# Mutating a minibinder against a Bacillota nucleotidyl transferase domain protein

The target was a polymerase nucleotidyl transferase domain-containing protein from Bacillota, and the binder was a 92-residue miniprotein. All structures and binding outcomes here were computed, and none was measured.

Target sequence: MEEVLNTVVDRIVKTVNPDKIILFGSRSRGQEGPYSDYDLLVLKRGINNRRALAHQIYRILADIPAAVDILVETPEKIEKHRYSRGFVYAEASKGRIIYER

Starting binder: MVRVYRLTVRTKSGEALESDDLDRFIVFIESRSNGRGKPTLISRSGSILLFSVPKQSEEEEREILKEKARKFLKLVFGDPNGNFVVDVELIQ

Predicted complex (target, then binder):
């Protein structure tokens, strides 16, 4: 796991106490270039305000010298709809688990 | 200091994203990009979204919005054939 990614994960875990963090996109498949984004799915039970949670995460990552894209969702919704046609997180849920409680 | 853009996303059949998907879309558009301006949602009317973008050039500003929108659609819906239409219009 890259030092940047380790720092990102550590900050997210300490700040929001998620249930799971999944890396997806080009970096999960080893296809990253020097400017590739870190695409993260942050799973947490009991999300009341998805946008506010995402903004909190972006705030704690403000000084990280990398682009970090965040999707937030509950683990129940991902698992229940993993194979459903049209479920928005199907591709994200196929990524690499980089943190699990 | 900013420009305001209207951003819409629809399927080729004209369907808008469901409310939950639109919420996730907004969060993704506002995500941090390497050294580029960060869009901020300023209003939402149904599926019509207005984003402010820190002033650079109109070309760069449009591309920030389009690139993030296309990436969201690819990552979340697996949209290799472009089944969605993304429209970015300067409102100012």
């Amino acid at each position: 796991m890259e030092e940047v990614l380790n720092t990102v994960v550590d900050r997210i875990v300490k700040t929001v106490n998620p249930d799971k963090i999944i890396l997806f996109g080009s970096r999960s498949r080893g296809q990253e270039g020097p400017y590739s984004d870190y695409d993260l799915l942050v799973l947490k039970r009991g999300i009341n305000n998805r946008r506010a949670l995402a903004h909190q995460i972006y705030r704690i990552l403000a000084d990280i010298p990398a682009a970090v894209d965040i999707l937030v969702e509950t683990p129940e919704k991902i698992e229940k709809h993993r194979y459903s046609r049209g479920f928005v997180y199907a591709e994200a849920s196929k990524g690499r688990i980089i943190y699990e409680r | 200091m900013v420009r305001v853009y209207r951003l819409t996303v629809r399927t080729k059949s004209g369907e808008a994203l469901e409310s939950d998907d639109l919420d996730r879309f907004i969060v993704f558009i506002e995500s941090r990009s390497n050294g580029r301006g960060k869009p901020t949602l300023i209003s939402r009317s149904g599926s019509i979204l207005l984003f402010s973008v820190p002033k650079q050039s109109e070309e760069e500003e449009r591309e920030i919005l389009k690139e993030k929108a296309r990436k969201f659609l690819k990552l979340v819906f697996g949209d290799p054939n472009g089944n969605f239409v993304v429209d970015v219009e300067l409102i100012q």

The binder docked through two helices and a loop. On helix 1, D20, R24 and E30 formed salt bridges with target K77, E73 and R51, respectively. Binder V27 lay against the target's R50–A54 helical stretch, and F28 against target strand residues D69 and L71. In the following binder loop, R32 hydrogen-bonded to the target backbone. On helix 2, K71 paired with target D37, D39 and D69, while F72, L75 and V76 met target L71, F24 and V88. This design was the first baseline.

## 1. R24Q+V76M

Predicted affinity rose with R24Q+V76M, which became the baseline. Binder R24 had paired with target E73 but sat near the positive R50 and K77. Glutamine instead touched target L71 and hydrogen-bonded to the V72 backbone, while binder M76 reached target L71 as well as V88. Reduced repulsion and fuller packing may both have contributed.

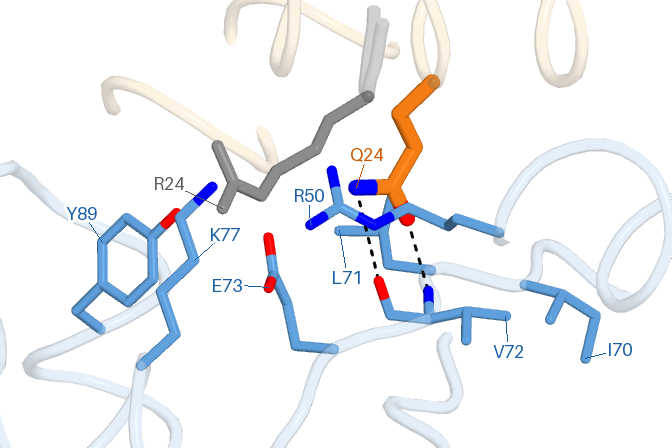
R24Q near target R50, V72, E73 and K77, with the old side chain gray, the new one orange and target residues blue. Here and below, any dashes link polar atoms that lie close in one sampled model; a bond that most other predictions lack is treated as absent in the text.

## 2. D20K+L75F

D20K+L75F decreased predicted affinity. Reversing the charge at binder position 20 removed salt bridges to target R50 and K77 and left lysine beside K77, a likely penalty. Binder F75 still touched target F24 and D39 and added a backbone hydrogen bond to V88.

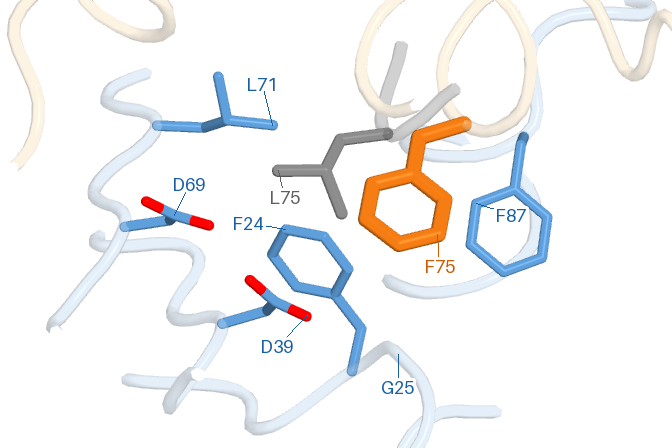
L75F beside target F24, D39 and L71.

## 3. V27I+L75I

V27I+L75I was expected to enhance affinity, and both mutations were kept. The larger I27 retained target R51 and A54, picked up R50, and traded packing against H55 and Y58 for a backbone hydrogen bond to Y58. Binder I75 kept target F24 but left D39. The pose also shifted, with binder D23 and E30 gaining salt bridges to target R50 and R51, so the benefit may have been spread across the interface.

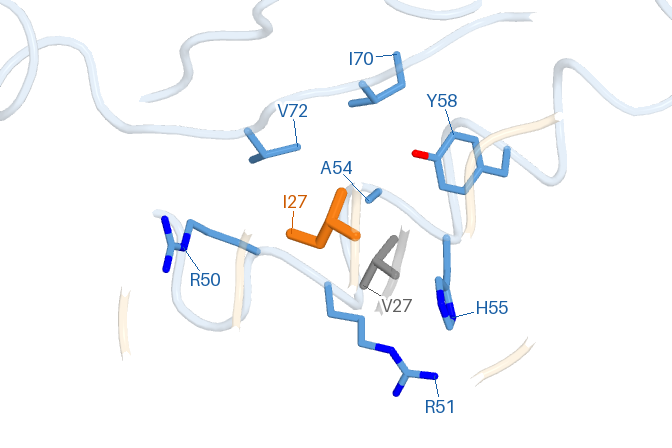
V27I among target R50, R51, A54 and Y58.

## 4. Q24M+I26V

With Q24M+I26V, predicted affinity fell sharply. Methionine preserved packing against target L71 and V72 but lost glutamine's hydrogen bonds to the V72 backbone and Y89. Binder position 26 only grazed target R51 before and after. The lost hydrogen bonds seemed the likelier cause, although neither mutation was tested alone.

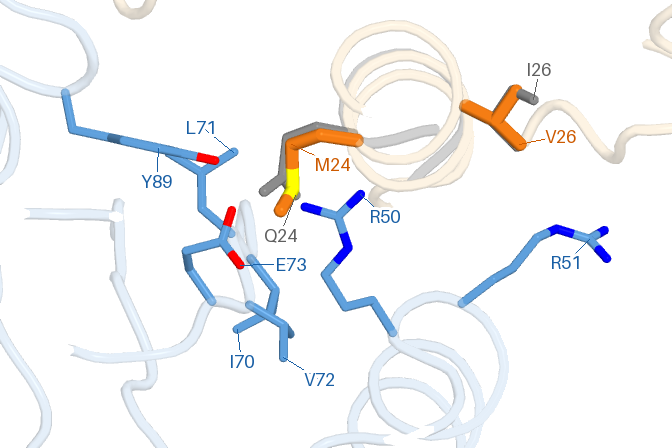
Q24M+I26V with target R51, L71, V72 and Y89.

## 5. Q24R+I26V

Q24R+I26V produced a large decrease in predicted affinity. Arginine regained the salt bridge to target E73 and still hydrogen-bonded to Y89, but it gave up the V72 backbone and again approached R50 and K77. Binder V26 remained peripheral. The salt bridge apparently could not offset a cation's cost in these positive surroundings.

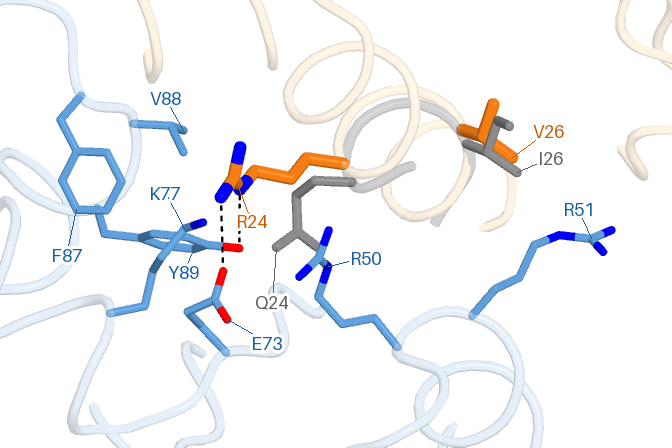
Q24R+I26V near target R50, R51, E73 and K77.

## 6. I27F+M76I

Predicted affinity fell steeply for I27F+M76I. Binder F27 touched target R51 and H55 but lost R50, A54 and the hydrogen bond to Y58, suggesting that a ring fitted poorly against this helix. Binder I76 exchanged target V88 and Y89 for L71, another possible cost.

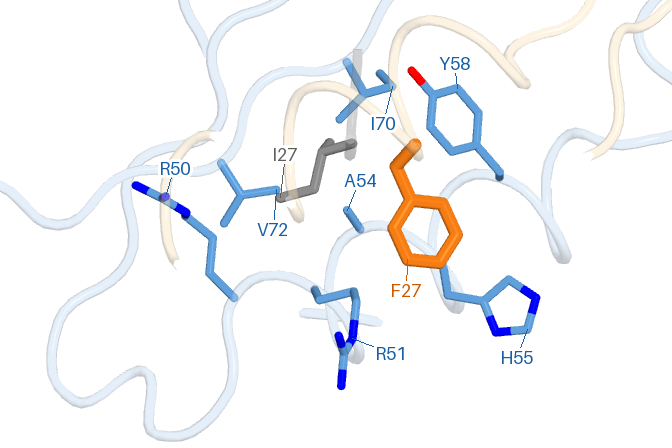
I27F against target R50, R51, A54 and H55.

## 7. F28Y+N34E

The F28Y+N34E mutant showed a decrease in predicted affinity. Tyrosine kept the ring's packing and added hydrogen bonds to target D39 and D69, while binder E34 touched target A66 as well as A67. These gains did not explain the result, though burying a hydroxyl or a charge can cost more than new contacts return.

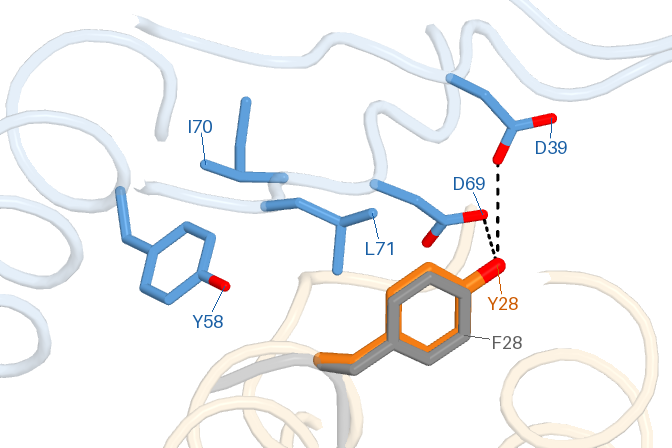
F28Y beside target D39, D69 and L71.

## 8. Q24R+M76V

Q24R+M76V, which restored two starting residues, was expected to reduce affinity greatly. Arginine again abandoned the target's V72 backbone for E73, close to R50 and K77. Binder V76 made backbone hydrogen bonds with target V88 and Y89 but no longer packed against Y89. The result mirrored mutant 1 without separating the two positions.

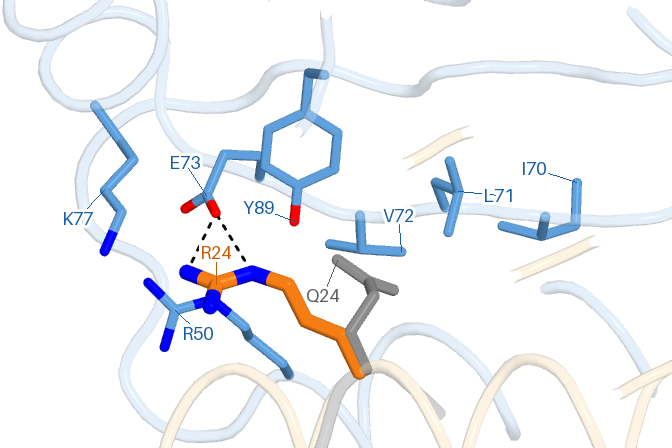
Q24R among target R50, V72, E73, K77 and Y89.

## 9. I27V+K71R

A large fall in predicted affinity followed I27V+K71R. Binder R71 kept the salt bridges to target D37, D39 and D69. Valine lost contact with target R50, which also lost its salt bridge to binder D23 and backbone hydrogen bond to binder D20. A looser hold on R50 may have outweighed new salt bridges from binder E18 and D21 to target R85.

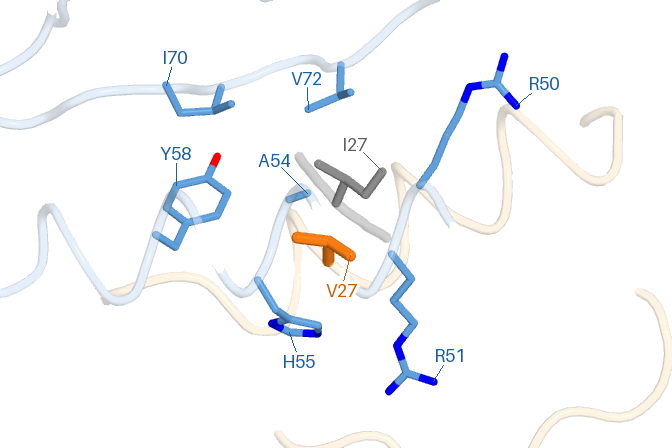
I27V with target R50, A54, H55 and Y58.

## 10. R32G+K71N

Predicted affinity decreased with R32G+K71N. Glycine kept the backbone pairing with target V68 but lost arginine's hydrogen bonds to the A62, I64 and A66 backbone. The short, neutral N71 made no lasting contact where lysine had engaged the target's aspartate cluster. Either loss could have been responsible.

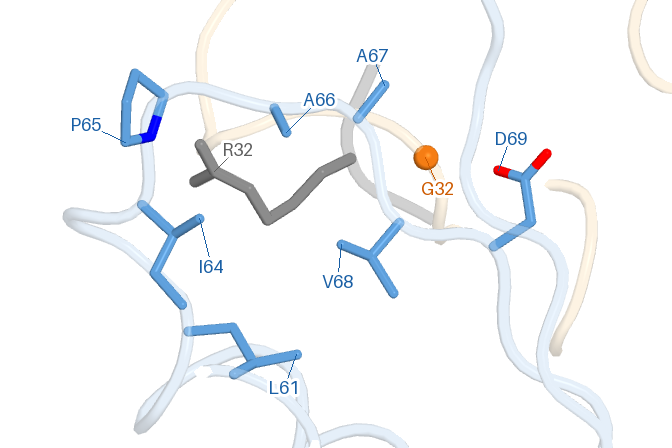
R32G near target I64, A66 and V68.

## 11. D20P+I26V+E30A+N34L

D20P+I26V+E30A+N34L sharply decreased predicted affinity. The mutant could not be placed reliably on the target, so its contacts were unknown. It lacked the binder acids that had paired with target R50, K77 and R51, and proline might have disturbed helix 1, but no single cause could be assigned.

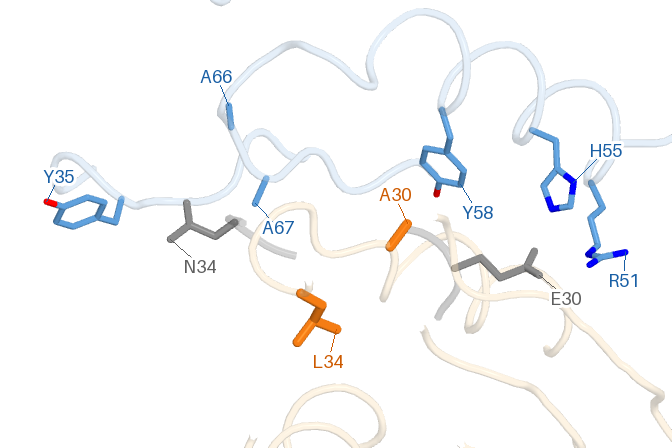
E30A+N34L laid onto the baseline pose, near target R51, H55, A66 and A67.

## 12. Q24I+I26Y

For Q24I+I26Y, predicted affinity fell far below the baseline. Isoleucine touched only target Y89, losing glutamine's hydrogen bonds and its packing along L71 and V72. Binder Y26 hardly reached target R51, and binder D20 lost its hold on target R50. This again suggested that position 24 needed glutamine's polar tip.

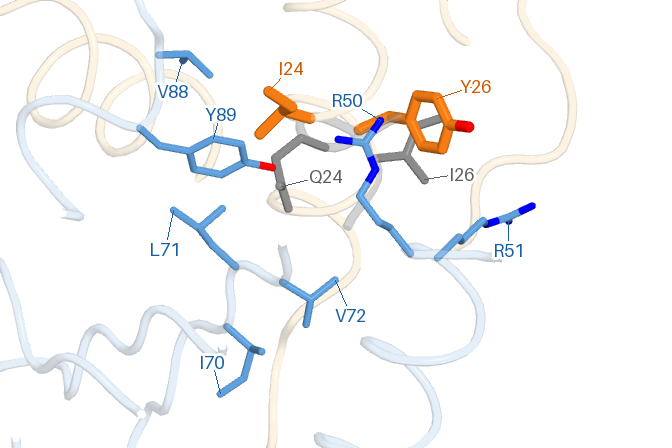
Q24I+I26Y beside target R50, R51, V72 and Y89.

## 13. V2S+D23E+R32I+K38R

V2S+D23E+R32I+K38R increased predicted affinity and became the baseline. The longer E23 packed against target R50 while keeping the salt bridge. Binder I32 traded arginine's loop hydrogen bonds for nonpolar contact with target Y58 and L61, retaining the V68 backbone pairing. Binder R38 also settled against target Y58, whereas S2 stayed off the interface. Added packing along the target helix plausibly helped, though no mutation was isolated.

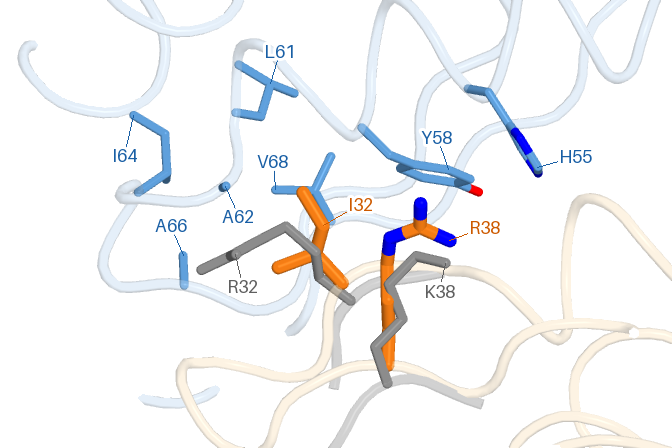
R32I+K38R around target Y58, L61 and V68.

## 14. D21L+Q24N+F28Y

D21L+Q24N+F28Y was expected to reduce affinity. Leucine removed a salt bridge to target R85. Asparagine hydrogen-bonded to target Y89 but missed the V72 backbone, perhaps because it is shorter than glutamine. Binder Y28 again bonded to target D39 and D69, with no net benefit for the mutant.

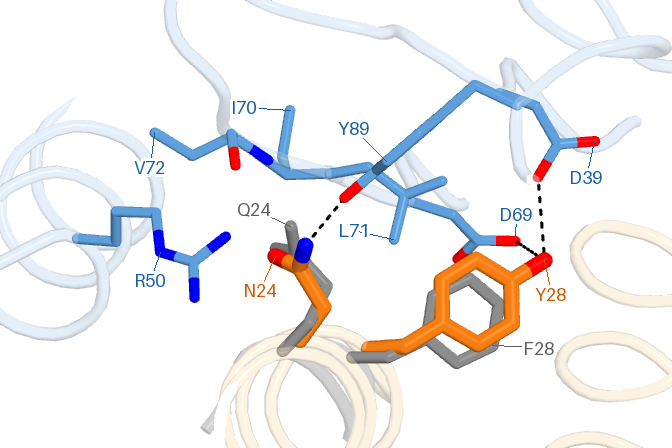
Q24N+F28Y with target D39, D69, V72 and Y89.

## 15. E30W+M76W

Predicted affinity fell with E30W+M76W. Binder W30 spread over target R51, A54, H55 and Y58, sacrificing glutamate's salt bridge to R51 and hydrogen bond to H55. Binder W76 touched target L71 as well as V88. Binder I32 lost target Y58 and L61, and E23 switched its salt bridge from target R50 to R51, suggesting that the added bulk displaced neighboring contacts.

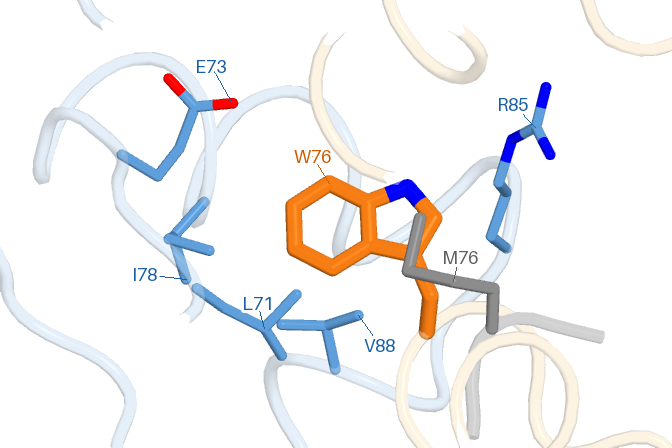
M76W near target L71, I78 and V88.

## 16. I29M+V53I+R62K

With I29M+V53I+R62K, predicted affinity rose, and all three mutations were carried forward. These positions, in binder helix 1, strand 3 and helix 2, had no persistent target contact before or after. Elsewhere, binder Q24 regained packing against target V72 and a hydrogen bond to Y89, and binder M76 reached Y89 too. An adjustment within the binder's fold was possible, but the contacts did not establish it.

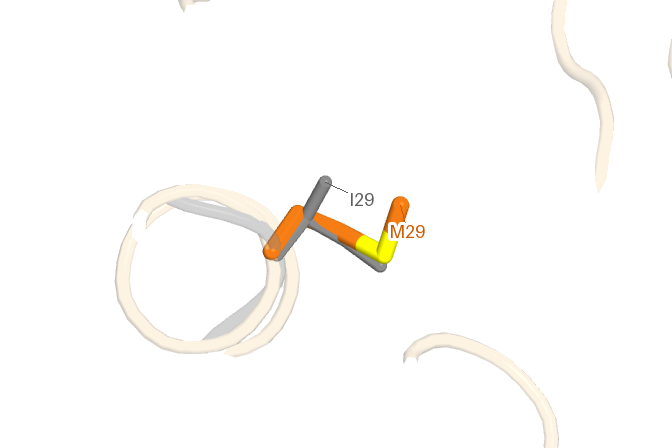
I29M, with no target residue near enough to draw.

## 17. I32Q+M76V

I32Q+M76V decreased predicted affinity. Glutamine only brushed target A66–D69, losing isoleucine's packing against Y58 and L61 and its backbone pairing with V68. The shorter V76 kept target L71 but lost V88 and Y89. Both mutations removed nonpolar contact, a plausible reason for the decline.

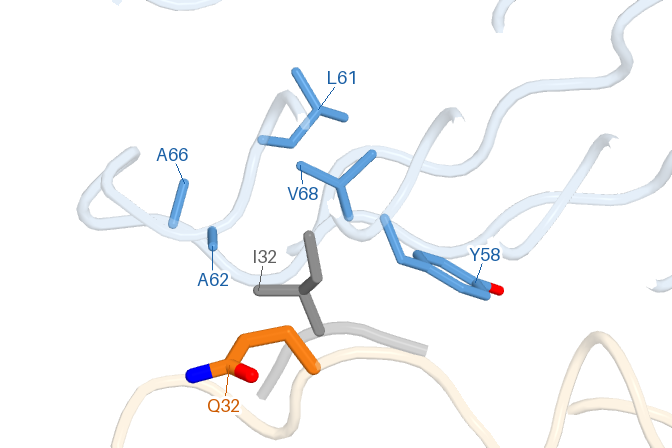
I32Q beside target Y58, L61, A66 and V68.

## The final design

Mutant 16 was the best overall, with predicted affinity far above the start and a confidently modelled interface. It carried V2S+D23E+R24Q+V27I+I29M+R32I+K38R+V53I+R62K+L75I+V76M.

Final binder: MSRVYRLTVRTKSGEALESDDLEQFIIFMESISNGRGRPTLISRSGSILLFSIPKQSEEEEKEILKEKARKFLKIMFGDPNGNFVVDVELIQ

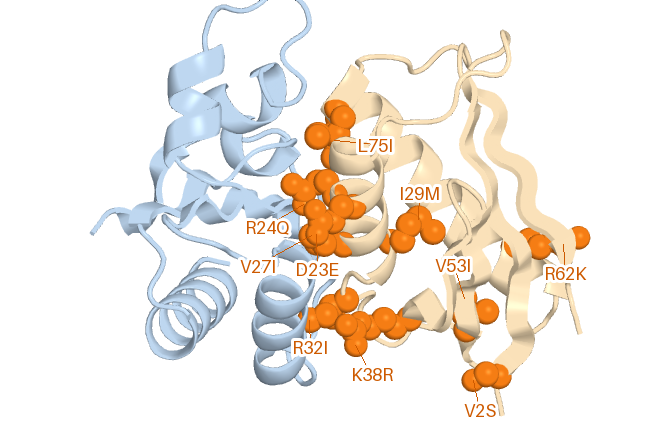
The final complex, with the target pale blue, the binder pale orange and side chains that differ from the start as orange spheres.

## What the predictions favored

Because mutations always came in groups, preferences at single positions remained inferences. Along binder helix 1, the predictions favored acids at 20, 23 and 30, facing target R50, R51 and K77. Binder position 24 suited glutamine, which is neutral and long enough to hydrogen-bond to the target's V72 backbone and Y89. Isoleucine at 27 fitted the target helix, and phenylalanine at 28 lay over the target strand.

In the binder loop, the favored arrangement put isoleucine at 32 against target Y58 and L61, with its backbone paired to V68, and arginine at 38 against Y58. On helix 2, it kept lysine at 71 for target D37, D39 and D69, while the nonpolar F72, I75 and M76 covered target L71, F24, V88 and Y89.

The predictions disfavored binders that lost the acids at 20 or 30 or the charge at 71, or that put a positive, nonpolar or shorter residue at 24. Mutants with valine or phenylalanine at 27, tyrosine at 28, glycine or glutamine at 32, or a β-branched residue or tryptophan at 76 also fared worse. Matching local charge, reach and shape appeared to matter more than simply adding contacts.